A binder for this elongation factor, a GreA/GreB family protein from an unclassified Halomonas, has to cover greasy side chains that lie among charged ones. Burying methionine, leucine and phenylalanine is favorable, but taking water away from a nearby arginine or backbone carbonyl is costly unless a new partner replaces it.

The target sequence is: MEKIEELAAGAGGDPSVASIDRMIRIVDLSTGERRTYTLTEPGKANPRRGLVSIFSPLGAALLSSKVGEVVKVVMMGFEKEVRIIEVQ

The starting binder is: SIPIEFVSLEGMKEISIAHIKEESKKLKELIKELKKQGYDFSDLAKRVEEKEKQLVEEIKNAKTPNQVFSLLLEFANFVINALAEILKEIKKRQ

Predicted complex (target, then binder):
């Protein structure tokens, strides 16, 4: 909850920080594949349409990250690394 | 945790399918328990079963660990959506 509160407090602040309702563009560092996601509240996620929950492994990893940062996404003991390349 | 570029595709499929089946079972059991308490989530239970079948088949047909990872992400978000729906209904009665 503290990470979500920090994001809410900075929602109008740093434009390079991933936050709820913002569109985040990433690159998968192992494949070079680019993906765009919007971080959503619980109940609104649809990853095939680019909407990921802030409580999901990917959404939580992206929350409060900055453009240029490499984040590790862990799911079921499997991990991949992605780089944030754009936040809108 | 193990980076997906080093994982056996068939091993990843096996582990992922087992996880989806186990978590779907837990969710259906929660819905059964809530029914004893007067909540009707029968439509959600149907969606849980349909999503499980869909994702298990898609995982079986996946060609890369990255495809399996994406399907696990879809499942994780589906479970979060399901729990949010349950919580919303429970809060209406409080």

All structures and outcomes here are computed predictions, untested by experiment.

The binder has three helices. Its N-terminal tail pairs with the target backbone at Gly77 and Glu79, and helix 1 touches the target's Met76 and Phe78. Helix 3 runs across the site from target Lys80, over Met75 and Leu58, to the loop holding Pro42. Each design mutates the baseline, the best binder so far, which changes only when a design outperforms it.

The first design combines Ile4Ala and Glu74Arg, and predicted binding is greatly reduced. The binder's Ile4 had rested against target Phe78 and Lys80, while its Glu74 formed a salt bridge with target Arg48. The mutant cannot be placed reliably on the target. Lost packing and repulsion between arginines are both plausible causes.

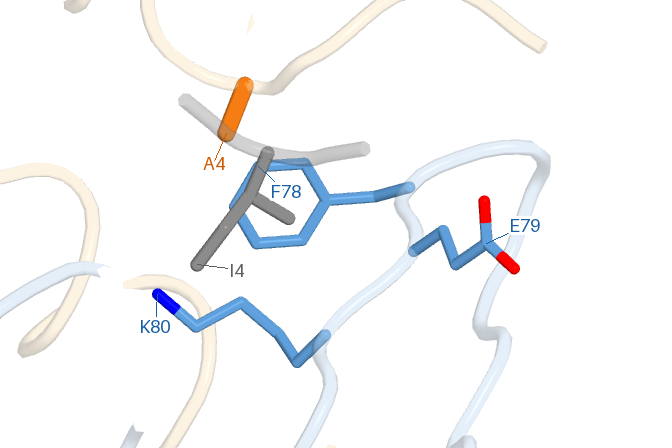
Ile4Ala is shown with the old side chain in gray, the new one in orange, and target Phe78, Glu79 and Lys80 in blue. Only one of the repeated predictions is pictured each time, with dashes for its possible hydrogen bonds; some don't hold up in repeat predictions, and the text doesn't count them.

Phe69Trp, in helix 3, comes out ahead in the prediction and becomes the baseline. Both rings touch the target's Val73, Met75, Phe78, Glu79 and Lys80. With no new partner to explain the gain, the larger indole probably covers the same largely nonpolar patch more completely.

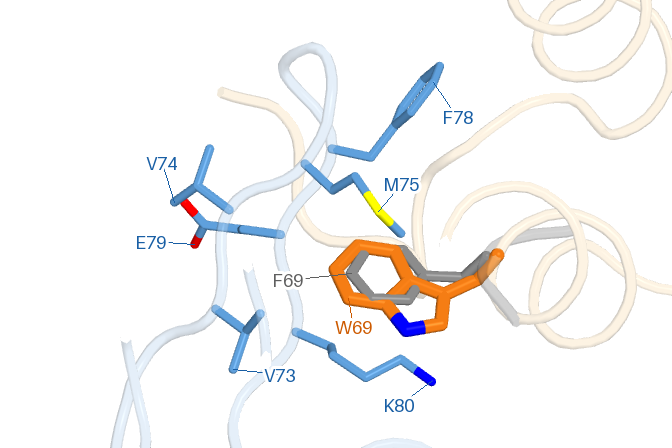
Phe69Trp is shown with target Val73, Met75, Phe78 and Lys80.

Together, His19Asn and Ser70Asp are predicted to strengthen binding, and both are carried forward. In helix 1, histidine leaned against target Met76, whereas asparagine hydrogen bonds to its backbone. In helix 3, a serine with no lasting contact gives way to an aspartate that pairs with target Arg35. Either new polar interaction could account for the gain.

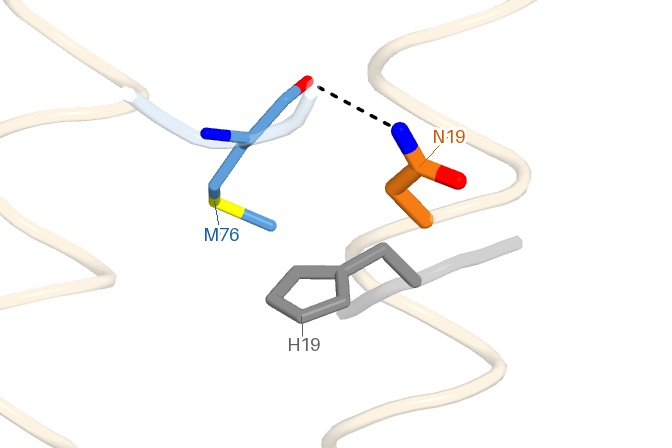
His19Asn is shown beside target Met76.

The design with Ser1Asp and Glu58Ala falls far behind in the prediction. The binder's first residue loses its hydrogen bond to target Glu79 and brings a negative charge close to that acid. In helix 2, alanine gives up the salt bridge from Glu58 to target Arg48. Both changes look electrostatically unfavorable, and their effects cannot be separated.

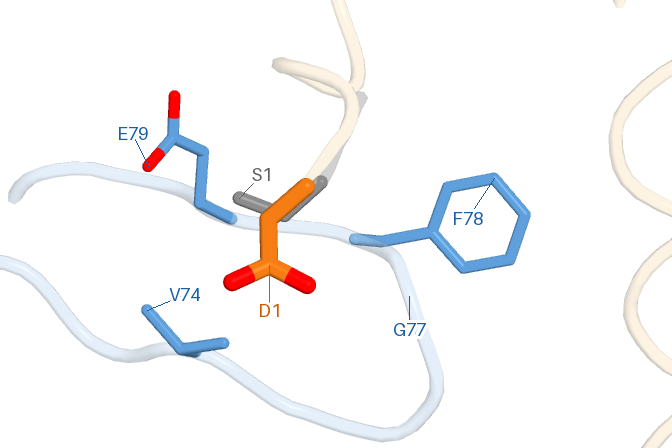
Ser1Asp is shown with target Val74, Gly77, Phe78 and Glu79.

Asn81Leu, farther along helix 3, is expected to hurt. In the baseline, this asparagine hydrogen bonds to the backbone of target Pro42. Leucine touches the same proline but has no polar group to offer, which suggests that the loop is better served by an amide.

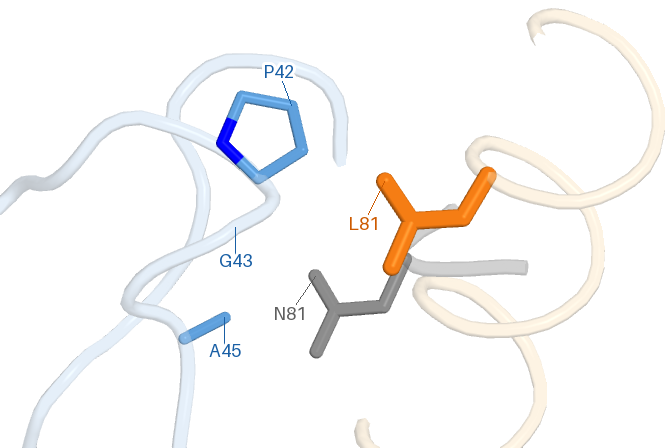
Asn81Leu is shown with target Pro42, Gly43 and Ala45.

Leu73Phe underperforms badly in silico. The binder's leucine sits among target Tyr37, Pro47, Val52, Leu58 and Met75. Phenylalanine keeps these neighbors except Tyr37, but the binder's Asn77 loses its hydrogen bond to the backbone of target Ser53. The ring may be too bulky to let helix 3 settle.

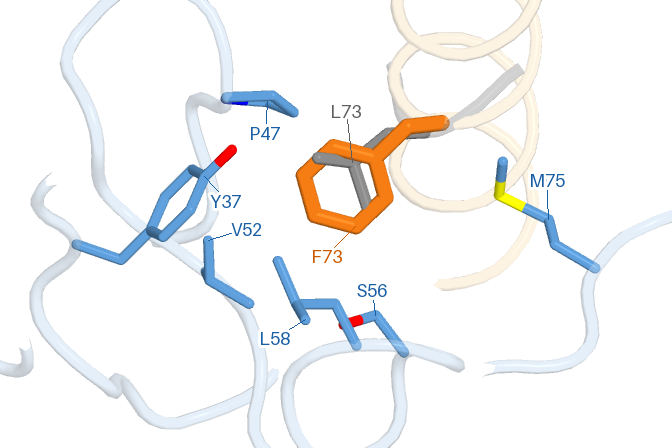
Leu73Phe is shown with target Tyr37, Pro47, Val52, Leu58 and Met75.

With Ala76Ile, predicted binding is essentially unchanged, so alanine stays. This helix 3 residue originally touches target Pro57, and isoleucine also reaches Ser56, Met75 and Met76. There is evidently room for a larger side chain, but touching more of the target does not by itself improve a design.

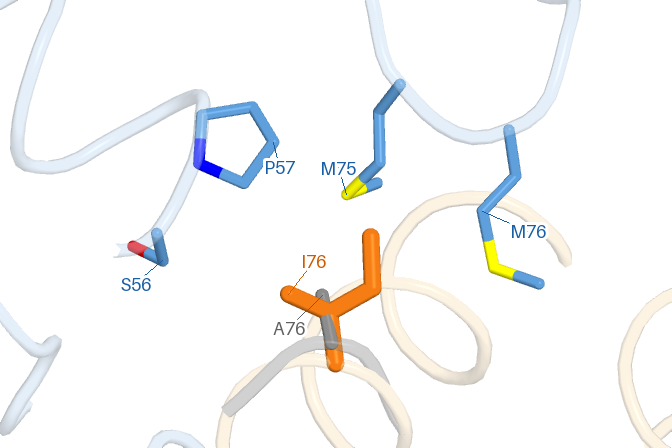
Ala76Ile is shown with target Ser56, Pro57, Met75 and Met76.

Asn66His with Asp70Asn is predicted to weaken binding. Position 66, in helix 3, trades a hydrogen bond to target Lys80 for one to Arg35. Position 70, now neutral, loses its salt bridge with that arginine and only grazes target Pro47. Histidine may be a poor substitute for a carboxylate as the arginine's partner, although neither mutation is tested alone.

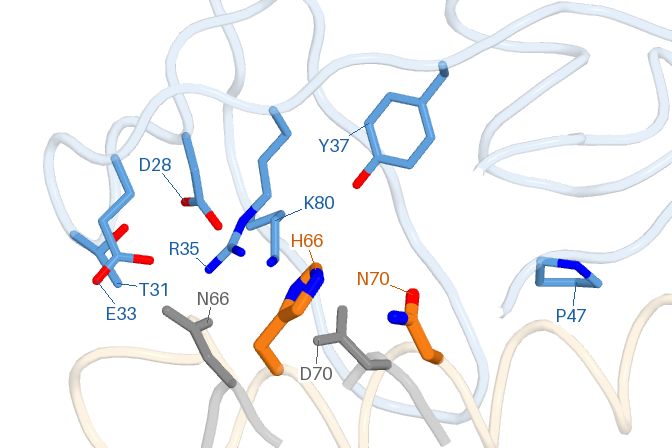
Asn66His and Asp70Asn are shown with target Thr31, Arg35, Pro47 and Lys80.

For Glu74Ala, the prediction is a steep drop in binding. The helix 3 glutamate lay along target Arg48 and balanced its charge, whereas alanine makes no persistent contact. Because this is the only mutation, it points to that pairing as an important part of the interface.

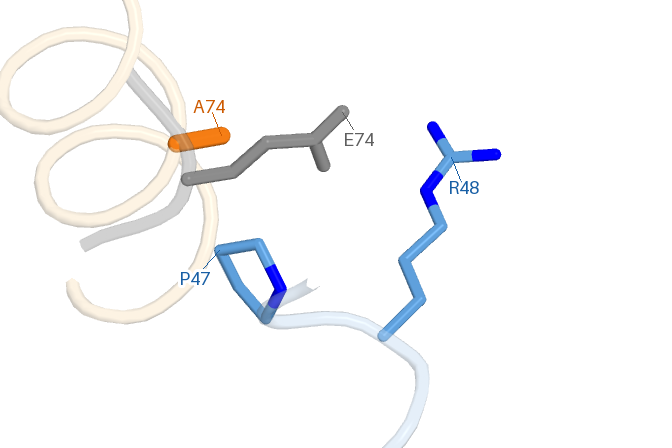
Glu74Ala is shown with target Pro47 and Arg48.

The next design, Ile15Leu with Trp69Phe, comes out far behind in the prediction. Leucine in helix 1 still touches target Phe78, and the smaller ring at position 69 keeps all of tryptophan's neighbors. These contacts do not explain the loss, though the earlier gain from Phe69Trp makes its reversal a likely contributor.

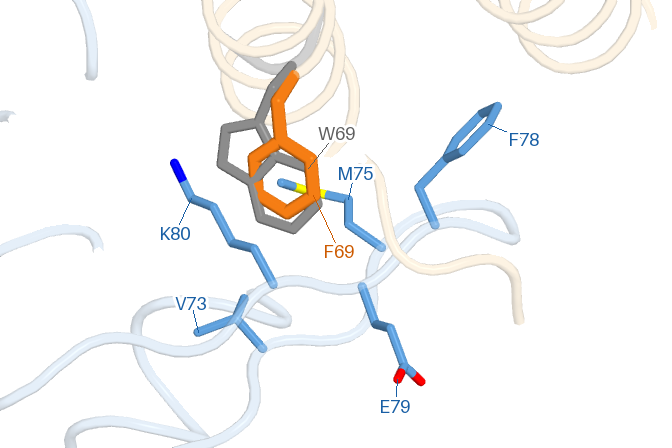
Trp69Phe is shown with target Val73, Met75, Phe78 and Lys80.

Glu74Asn is expected to hurt severely. Asparagine is polar, but shorter than glutamate and uncharged, and it lies against target Pro47 instead of pairing with Arg48. Taken with the alanine result, this suggests that the position needs negative charge, sufficient reach, or both.

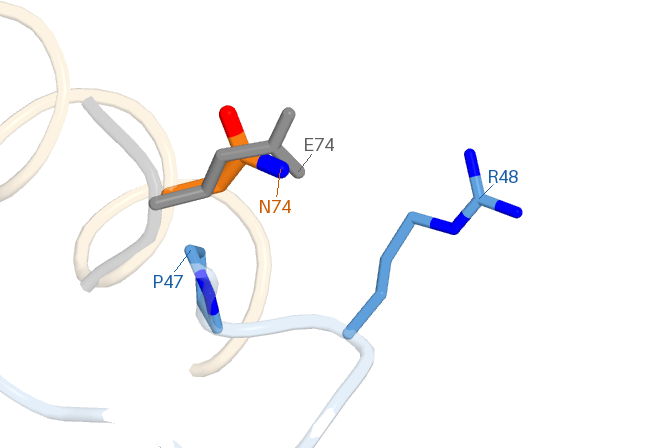
Glu74Asn is shown with target Pro47 and Arg48.

Combining Ser1Thr and Leu72Arg gives a design that underperforms in silico. Threonine keeps the hydrogen bond to target Glu79 but leaves Phe78 for Val74 and Gly77. Arginine, in helix 3, also loses touch with Phe78 and places a charged side chain by target Met75 and Met76. The binder's Asn19 no longer bonds to the Met76 backbone. Disturbing this nonpolar cluster may be the cost, but either mutation could contribute.

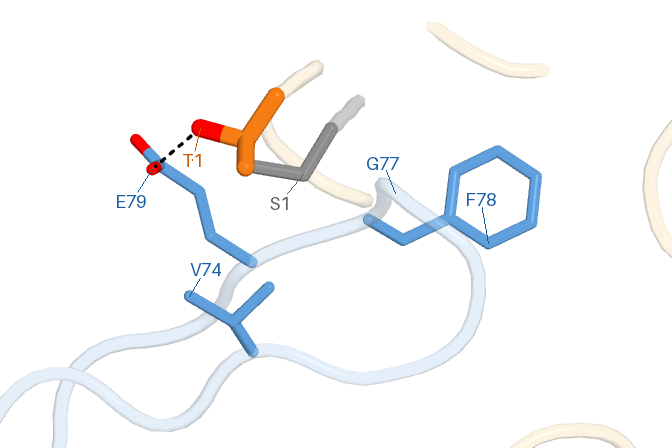
Ser1Thr is shown with target Val74, Gly77, Phe78 and Glu79.

Leu73Val outperforms the baseline in silico and replaces it. Valine keeps the contacts with target Pro47, Leu58 and Met75 and gives up Tyr37 and Val52. The binder's Asn77 now touches Val52, and its Asn66 gains a hydrogen bond to target Thr31. Considered alongside the phenylalanine result, this suggests a tight space where a smaller side chain lets the helix sit better.

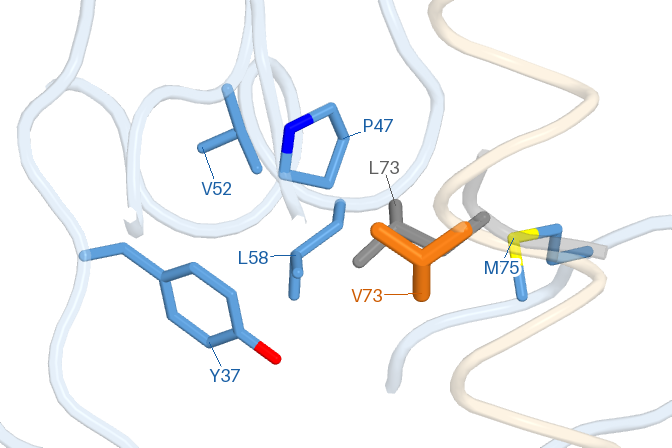
Leu73Val is shown with target Tyr37, Pro47, Val52, Leu58 and Met75.

Predicted binding is reduced by Leu72Phe. Leucine touches target Met75, Met76 and Phe78, while phenylalanine meets only the methionines. The binder's Ser1 and Ile4 also lose Phe78, and its Asn19 loses the backbone hydrogen bond. The flat ring appears to fit poorly enough to unsettle its neighbors.

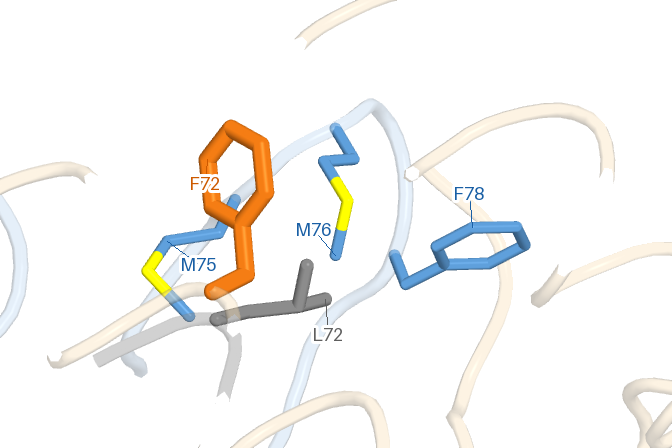
Leu72Phe is shown with target Met75, Met76 and Phe78.

Leu72Ala is predicted to weaken binding sharply. The same contacts with target Phe78 disappear, as does the hydrogen bond from the binder's Asn19, and a methyl group probably leaves a gap besides. Arginine, phenylalanine and alanine all fail to touch Phe78, so leucine's shape seems to matter as well as its hydrophobicity.

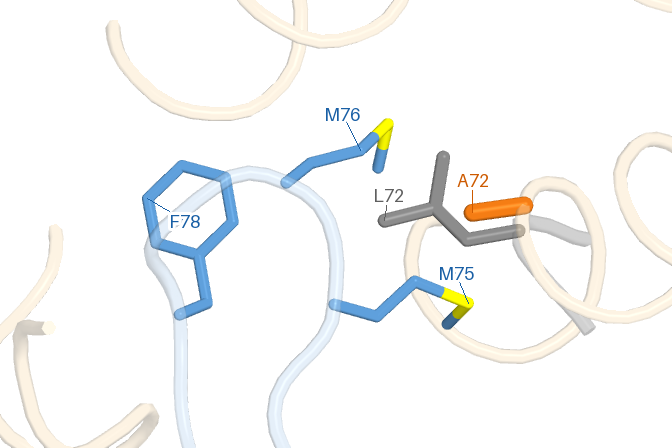
Leu72Ala is shown with target Met75, Met76 and Phe78.

Ile15Val makes little difference to predicted binding, and isoleucine is retained. Both branched side chains reach target Phe78 from helix 1, so the extra carbon of isoleucine appears dispensable.

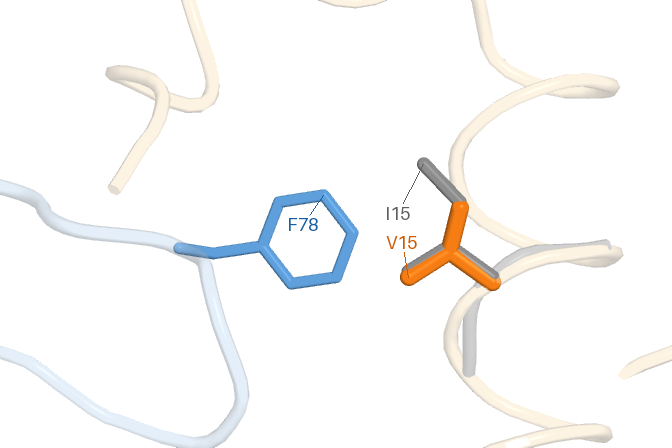
Ile15Val is shown beside target Phe78.

Trp69Phe, this time alone, greatly underperforms in silico. Phenylalanine still touches target Val73, Met75 and Lys80 but no longer Phe78 or Glu79, and the binder's Ala76 loses target Pro57. The reversal is thus sufficient for a large predicted loss, consistent with this patch favoring the broader ring.

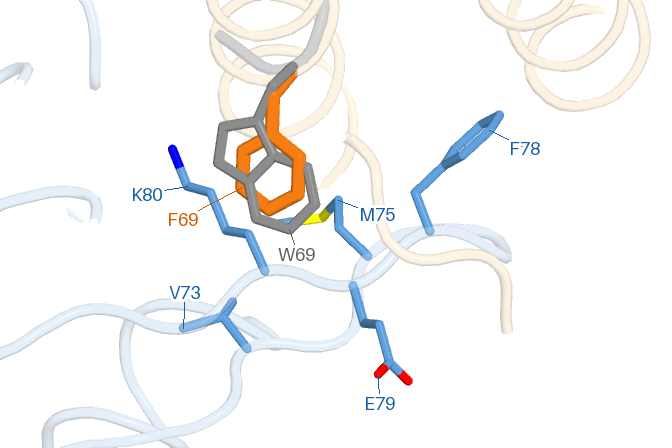
Trp69Phe is shown with target Val73, Met75, Phe78, Glu79 and Lys80.

Phe75Gln comes out about level in the prediction and is not kept. Both side chains lie against target Met76 from helix 3. Since a polar amide serves about as well as a ring, this contact probably depends little on aromatic character.

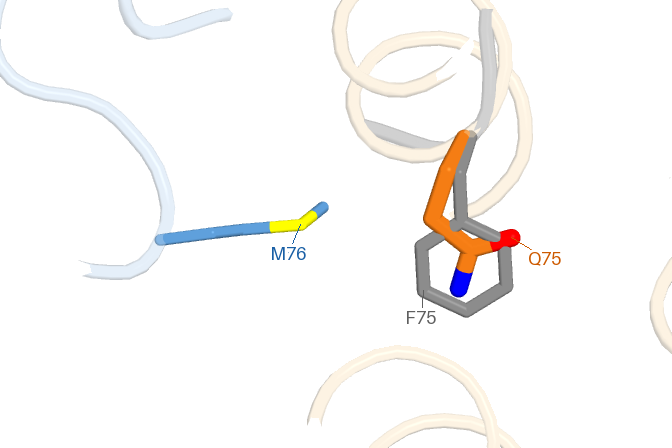
Phe75Gln is shown beside target Met76.

Ser1Tyr is expected to hurt. Tyrosine loses serine's hydrogen bond to target Glu79 and, like aspartate and threonine before it, leaves Phe78 for Val74 and Gly77. Serine's small size may be what lets the tip of the tail sit against both Phe78 and Glu79.

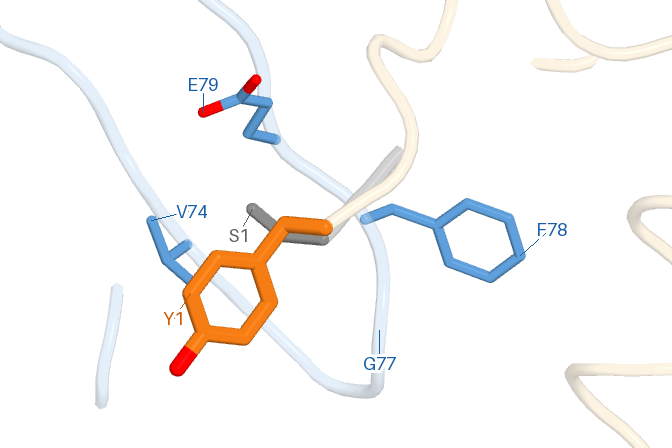
Ser1Tyr is shown with target Val74, Gly77, Phe78 and Glu79.

The best design carries His19Asn, Phe69Trp, Ser70Asp and Leu73Val. It comes out far ahead of the starting binder in the prediction, and its interface is modelled with confidence.

Its sequence is: SIPIEFVSLEGMKEISIANIKEESKKLKELIKELKKQGYDFSDLAKRVEEKEKQLVEEIKNAKTPNQVWDLLVEFANFVINALAEILKEIKKRQ

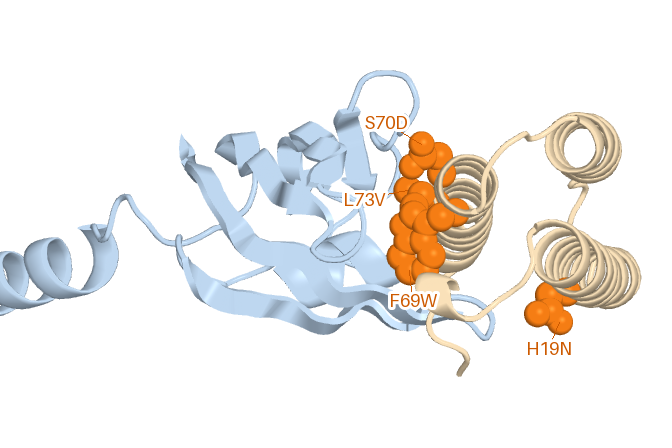
The final complex is shown with the target in pale blue, the binder in pale orange, and the side chains that differ from the start as orange spheres.

Against this target, the predictions favor nonpolar side chains of well-matched size around its Met75 and Phe78. On the binder, that means a broad tryptophan at 69, leucine at 72 and a compact valine at 73. Phenylalanine is worth avoiding at all three positions, as is alanine at 72. Binder positions 15, 75 and 76 tolerate the substitutions tried without gaining from them.

Around this core, the predictions favor polar partners. The clearest is binder Glu74 opposite target Arg48, where neutral replacements are costly. Asparagine is preferred to leucine at 81, beside the target's loop backbone, and a small serine suits position 1. Binder Asp70 opposite target Arg35 and Asn19 against the target's Met76 backbone are favored as a pair, while Ile4, Glu58 and Asn66 are prudent to keep, although they were changed only alongside other residues. A new design is expected to do best if it fills the nonpolar patch without crowding it and keeps acidic partners for both target arginines.